# Side-chain substitutions in a nanobody designed against an archaeal DUF424 protein

A protein surface that mixes hydrophobic side chains with charged groups and exposed backbone poses a double problem: a binder must cover the nonpolar atoms without stranding polar ones away from water. The site considered here, on an archaeal DUF424 domain-containing protein, was such a surface. All structures and binding effects described below were predicted by computation, and none was measured.

Target sequence: MISIRIYQRGNDLLLGACDEKLLGKKFEDGKFQIDVRREFYDGERITPEALKKLLEDATIANLVGKDTIKCAIEAGFVDPECIIKIKGVPHAQMVRMLQ

Starting nanobody sequence: QVQLQESGGGLVQAGGSLRLSCTTSGFISSIPAISWFRQAPGEEREFVGAIEYARSKTYYADSVKGRFTISRDNAKNTFYLQMNSLKTEDTAVYYCAALVLFPGYGPDPELEYYWGQGTQVTVSS

The predicted pose of the binder on its target:
Amino acid sequence: MISIRIYQRGNDLLLGACDEKLLGKKFEDGKFQIDVRREFYDGERITPEALKKLLEDATIANLVGKDTIKCAIEAGFVDPECIIKIKGVPHAQMVRMLQ
Amino acid sequence: QVQLQESGGGLVQAGGSLRLSCTTSGFISSIPAISWFRQAPGEEREFVGAIEYARSKTYYADSVKGRFTISRDNAKNTFYLQMNSLKTEDTAVYYCAALVLFPGYGPDPELEYYWGQGTQVTVSS
Repeated sequence: MISIRIYQRGNDLLLGACDEKLLGKKFEDGKFQIDVRREFYDGERITPEALKKLLEDATIANLVGKDTIKCAIEAGFVDPECIIKIKGVPHAQMVRMLQ
Repeated sequence: QVQLQESGGGLVQAGGSLRLSCTTSGFISSIPAISWFRQAPGEEREFVGAIEYARSKTYYADSVKGRFTISRDNAKNTFYLQMNSLKTEDTAVYYCAALVLFPGYGPDPELEYYWGQGTQVTVSS
């Protein structure tokens, strides 16, 4: 399952999403850190298919974890070359440019 | 922290071409899109164009459409603005910018634009 939180800022829909099992964990690799803070990521539990649909509406999303990132790549919102891994945990963002 | 640096500005004759670069440095979570803006003296900052990596989608202001092309170097975190058929009205400081969503330390997420320092482009008649 994937944990998501949605934030509405005017017309912008901001999304924090991660693999449920990563909630509350912190990963460090000297230079880089991923802190999966519950305040940002802990919310509704959804399926990967539901996340793909939600990403269609998001202005920007912050994504952590293998299952979460796989969904975003398969939906065409994340370039695999824009993924950073820390201790094997992938992190990426997506942005939809609104004209 | 994310940092962007533009380069490649200079003086060029009208009708000429110039290529600007935007290089990202520092700690970088993925940057899925880069925007280019410009600002002439006494004017407001103006959108020039943007590129979304994953969807291979580019966007341009009407004033530059057909003359400017945005691309990136897949091997590095470098983005290009190719400017052709330059006009005197293209004279400005050009900036690259990235929009990043951070978890933040407060109750709300932090949505921040990160800006470069700018590079001057001057088009002489």

Each mutant was compared with its parent sequence, the best design available at that point. Target residues are identified as such, and all other residues and all substitutions belong to the binder.

## 1. S30I+P32W+G104W

The S30I+P32W+G104W mutant was expected to bind more weakly than the parent sequence. In the parent, CDR1 residue S30 hydrogen-bonded to the backbone of target Q93, P32 lay against target Q93 and V95, and the backbone of CDR3 residue G104 bonded to target R37. The mutant could not be placed reliably, so crowding by the larger side chains was only a possible explanation.

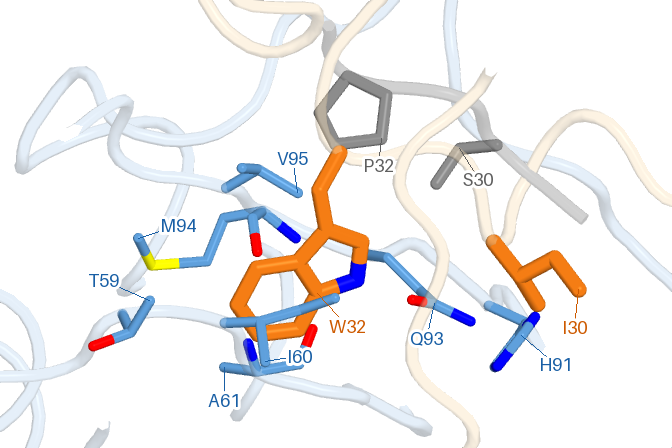
P32W and S30I overlaid on the parent pose, with old side chains gray, new ones orange, and target residues, including I60, Q93 and V95, blue. In every panel, a dashed line is a polar contact in that particular model; a bond that most other predictions lack is treated as absent in the text.

## 2. P32R+S35Y+Y59N

Predicted binding strength for P32R+S35Y+Y59N was lower than for the parent sequence. The substitutions introduced a charge where P32 had met target V95, enlarged S35 at the fringe of target M97, and removed the CDR2 ring covering target M97 and Q99. Without a dependable model of the complex, their effects could not be separated.

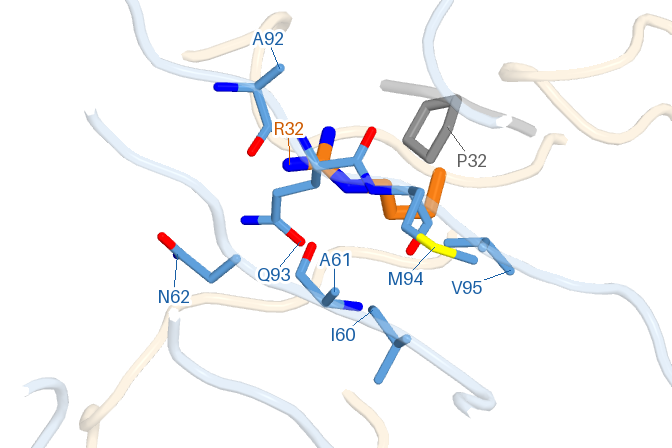
P32R overlaid on the parent pose near target I60, Q93 and V95.

## 3. S35W+Y59M+P103L

The affinity of S35W+Y59M+P103L was estimated to be close to that of the parent sequence, which was retained. W35 reached target V95, M59 preserved the tyrosine's contacts, and L103 in CDR3 extended beyond target F40 to Y41 and N62. Elsewhere, Y53 left target C82 and L101 lost its backbone hydrogen bond to target N62, so gains and losses may have cancelled.

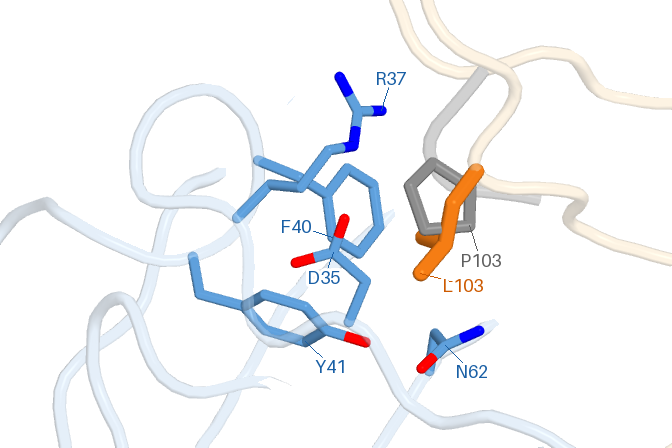
P103L beside target R37, F40, Y41 and N62.

## 4. S29T+S30F+S35V

With S29T+S30F+S35V in place, modelled binding stayed level, and the parent sequence was kept. T29 exchanged the serine's hydrogen bond to target H91 for packing against target I84 and H91 and a backbone bond to target Q93. F30 also bonded to target Q93 through its backbone, but its ring found no steady partner, and V35 remained peripheral. L101 lost its backbone bonds, possibly offsetting any gain.

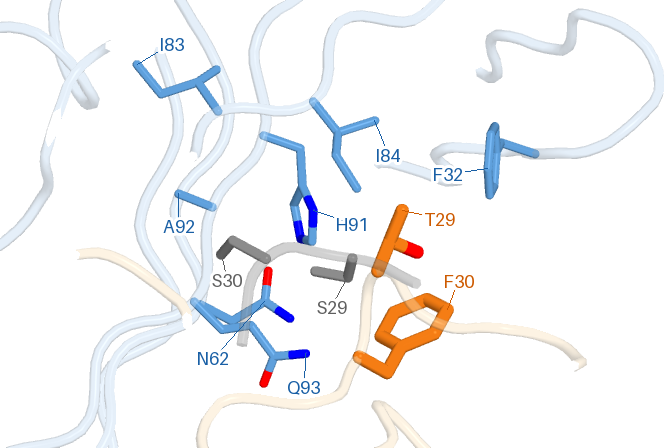
S29T and S30F near target I84, H91 and Q93.

## 5. I31W+P32D+G106H

When I31W+P32D+G106H was introduced, predicted binding went down. Neither I31 nor G106 had made persistent contact with the target, whereas P32 had rested on target Q93 and V95. Burying a carboxylate there would plausibly be costly, but the mutant had no reliable pose, and the other substitutions could have altered loop shape.

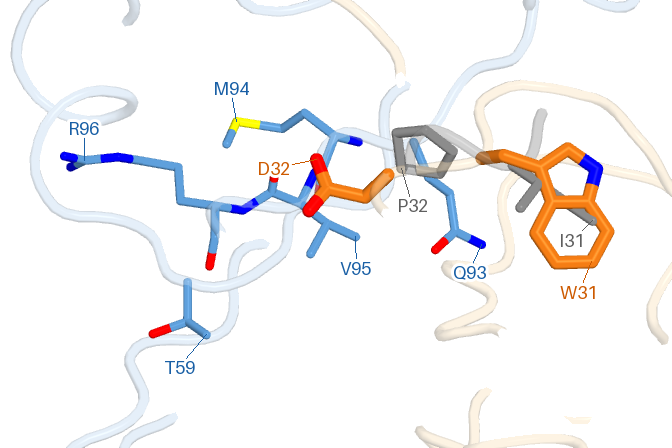
P32D and I31W overlaid on the parent pose beside target Q93, M94 and V95.

## 6. L99F

Compared with the parent sequence, L99F produced equivalent computed binding and was not carried forward. L99 in CDR3 only grazed target I60 and V95, while the larger phenylalanine packed against target I60. The pairing was chemically compatible but brought no evident advantage in this background.

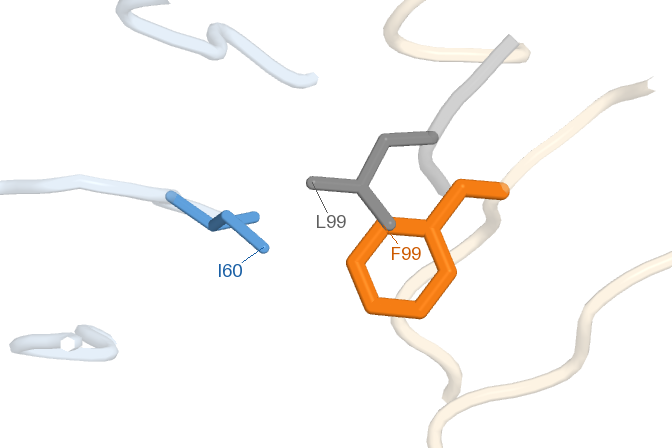
L99F next to target I60.

## 7. F27Y+S29N+P109Y

The F27Y+S29N+P109Y mutant was expected to bind more strongly, and it became the parent sequence. Y27 kept contact with target F32 and added target K31, and both Y27 and N29 hydrogen-bonded to the backbone of target Q33. In CDR3, Y109 lay along target Y7, R9 and L14, giving up the proline's contact with target F40. Satisfying exposed backbone may have helped, although no substitution was tested alone.

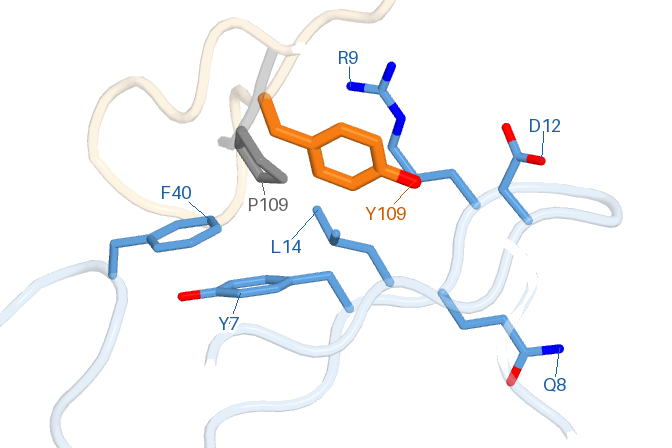
P109Y among target Y7, R9, L14 and F40.

## 8. Y27F+Y109Q+L111I

Modelled binding strength for Y27F+Y109Q+L111I was lower than for the parent sequence. Lacking the hydroxyl, F27 lost the bond to target Q33, and it also left target F32. Q109 kept the backbone bond to target R9 but packed only against target L14, while I111 still met target I60. Reduced contact in both loops was a plausible cause.

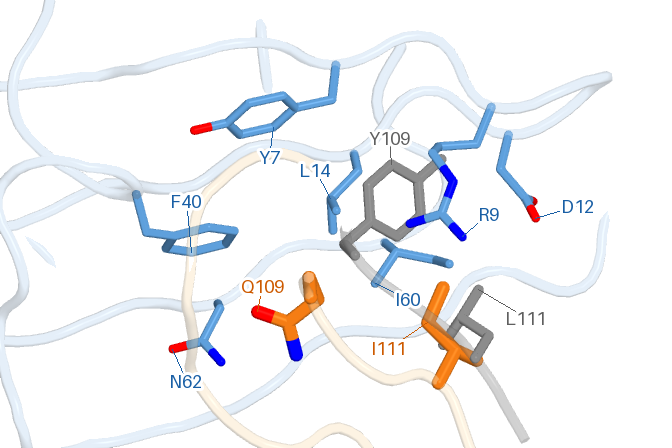
Y109Q and L111I near target Y7, R9, L14 and I60.

## 9. N29F+S30N+Y109E

The affinity of N29F+S30N+Y109E was estimated to be lower than that of the parent sequence. F29 replaced hydrogen bonds with packing against target F32 and I84, and N30 lost the backbone bond to target Q93. E109 made no lasting contact, even with the oppositely charged target R9. The new packing apparently did not repay these losses.

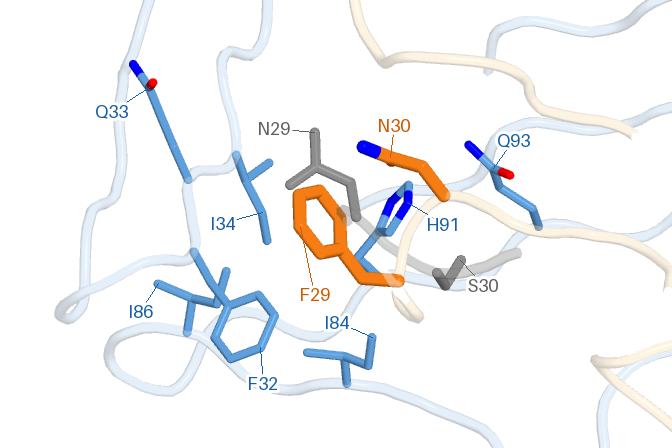
N29F and S30N beside target F32, I84, H91 and Q93.

## 10. Y27F+S35D+Y113A

With Y27F+S35D+Y113A in place, predicted binding fell sharply. The hydroxyl available to the target Q33 backbone was removed, and S35 and Y113, both at the margin of target M97, became charged and truncated, respectively. No trustworthy pose emerged. The latter substitutions might have disturbed the nanobody's own loop support, but the contacts did not establish a cause.

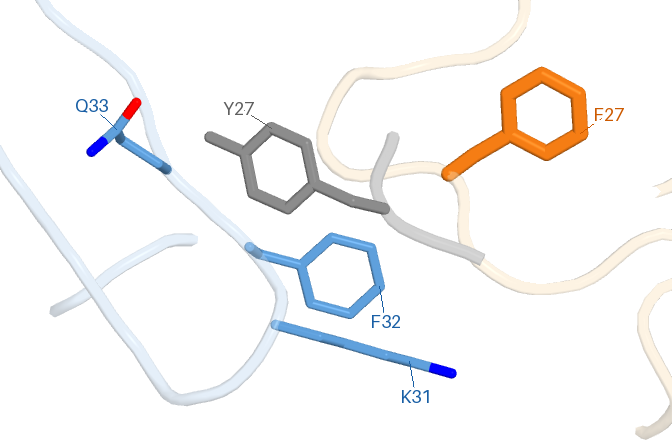
Y27F overlaid on the parent pose near target K31, F32 and Q33.

## 11. N29S+P32L+Y109P

When N29S+P32L+Y109P was introduced, computed binding went up, and this mutant became the parent sequence. L32 retained the proline's contacts with target Q93 and V95 and also reached target I60. S29 traded hydrogen bonds for contact with target I84, and P109 sat against target Y7, L14 and F40.

Because positions 29 and 109 had reverted, only F27Y+P32L distinguished this design from the start. Leucine probably filled the hydrophobic surface between target I60 and V95 more fully than proline, although its effect was not isolated.

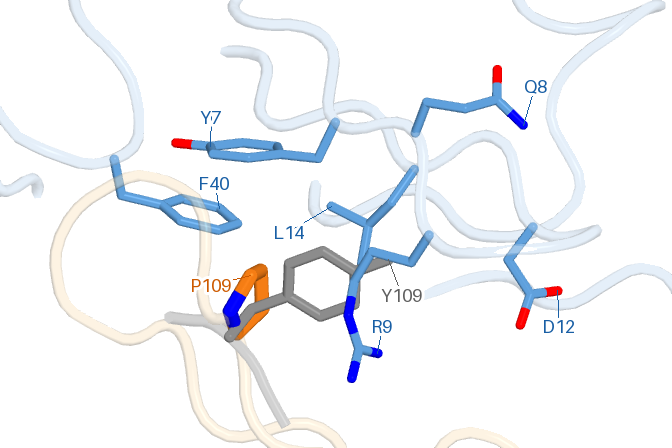
Y109P among target Y7, R9, L14 and F40.

## 12. Y53F+L101I+Y105F

Relative to the parent sequence, Y53F+L101I+Y105F produced much looser predicted binding. Positions 53 and 105 had at most glancing contacts before and after. L101 had packed against target L14 and Q93 and formed a backbone hydrogen bond to the latter, whereas I101 kept only target L14. Branching closer to the backbone may have spoiled this fit, though the missing tyrosine hydroxyls could also have mattered.

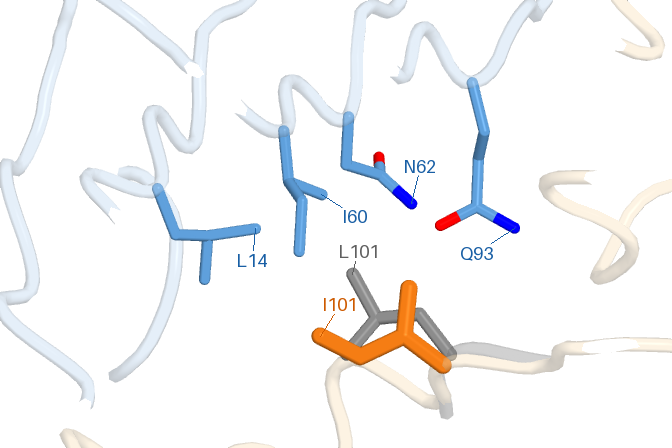
L101I beside target L14, I60, N62 and Q93.

## 13. S30D

The S30D mutant was expected to bind more weakly than the parent sequence. Serine and aspartate both made a backbone hydrogen bond to target Q93, so the contacts did not explain the difference. One possibility was the cost of partly removing water from a carboxylate that gained no partner.

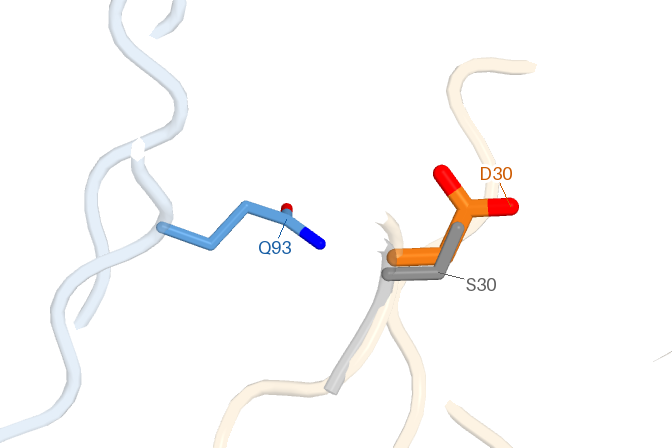
S30D next to target Q93.

## 14. L32D+Y53V+G106R

Computed binding strength for L32D+Y53V+G106R was far lower than for the parent sequence. L32 had covered target I60, Q93 and V95, while Y53 was marginal and G106 had no stable contact. The mutant's placement was uncertain. As in mutant 5, the result was consistent with aspartate being unsuited to this largely nonpolar patch, though other substitutions again accompanied it.

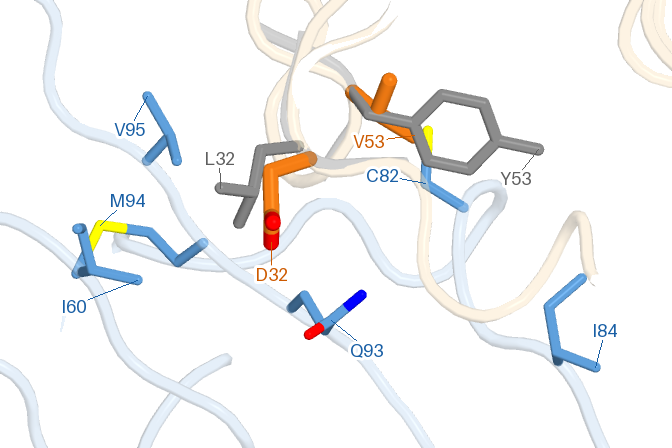
L32D and Y53V with target I60, C82, I84, Q93 and V95.

## 15. L99F

The affinity of the L99F mutant was estimated to be higher than that of the parent sequence, and the substitution was carried forward. L99 had no persistent contact in this background, whereas F99 packed against target I60. S29 meanwhile loosened from target I84.

The same substitution had been neutral in mutant 6, which lacked Y27 and L32. Since L32 also touched target I60, the leucine and phenylalanine may have enclosed that side chain more effectively together.

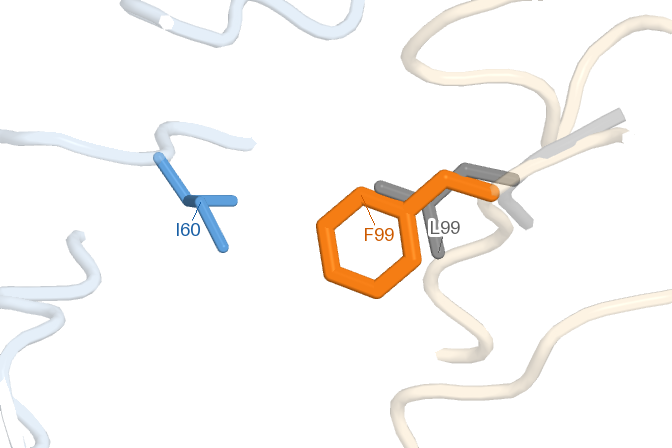
L99F beside target I60.

## 16. S29D+L32Y+R55Y

With S29D+L32Y+R55Y in place, modelled binding fell steeply. In the parent, CDR2 residue R55 hydrogen-bonded to the backbone of target G76 and lay against target F77, L32 fitted against target I60 and V95, and S29 only brushed the surface. No convincing pose was obtained. Loss of the arginine's bond, excess bulk at position 32 and the added charge were all possible contributors.

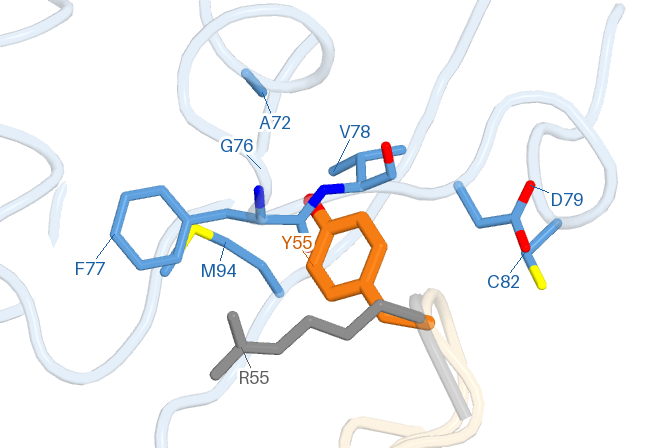
R55Y overlaid on the parent pose near target G76, F77 and V78.

## 17. E52I+F99L+Y105R

When E52I+F99L+Y105R was introduced, predicted binding dropped far below that of the parent sequence. I52 still touched target V95, but its side chain could not reproduce the glutamate's hydrogen bond to the target M97 backbone. L99 gave up target I60, and R105 lost the tyrosine's packing and backbone bond with target R37, perhaps through charge repulsion. Each position lost an interaction, so none could be singled out.

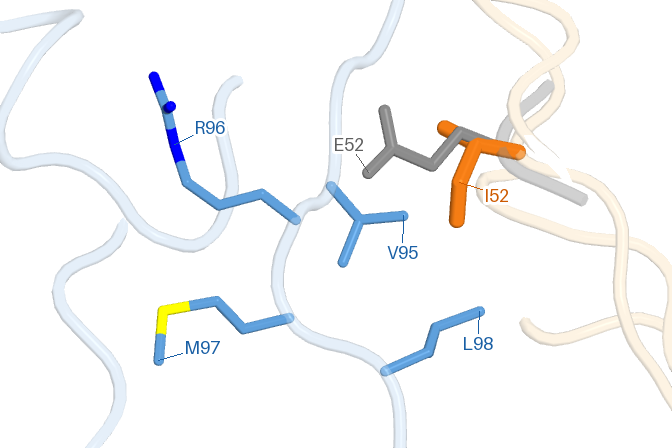
E52I beside target V95, R96, M97 and L98.

## Final design and site preferences

The best design overall was mutant 15, which carried F27Y+P32L+L99F relative to the start. It was predicted to bind far better than the starting nanobody, and its interface was modelled with moderate confidence.

Final nanobody sequence: QVQLQESGGGLVQAGGSLRLSCTTSGYISSILAISWFRQAPGEEREFVGAIEYARSKTYYADSVKGRFTISRDNAKNTFYLQMNSLKTEDTAVYYCAAFVLFPGYGPDPELEYYWGQGTQVTVSS

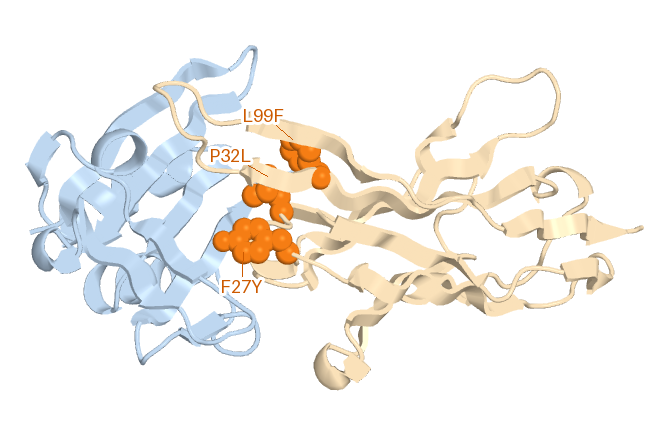
The final complex, with the target pale blue, the binder pale orange, and side chains differing from the start as orange spheres.

The predictions favored hydrophobic coverage of the target's strand residues L14, I60 and V95, supplied by leucines at binder positions 32, 101 and 111 and, in the presence of Y27 and L32, phenylalanine at 99. P103 and P109 extended this coverage to target F40, although leucine at 103 and tyrosine at 109 were tolerated in some combinations.

Around this core, the favored designs paired polar side chains with target backbone: E52 with target M97, and R55 with target G76. The binder's own backbone bonded to target Q93 at S30 and L101, and to target R37 at G104 and Y105. Tyrosine at 27 was present in every improved design, but it had no steady contact in the final model, leaving its contribution uncertain.

The predictions argued most directly against aspartate at position 30. From combined substitutions only, they also disfavored charged or aromatic residues at 32, isoleucine at 52 or 101, and glutamine or glutamate at 109. Overall, they favored nonpolar side chains sized to fit around target I60, with the surrounding hydrogen bonds to backbone preserved.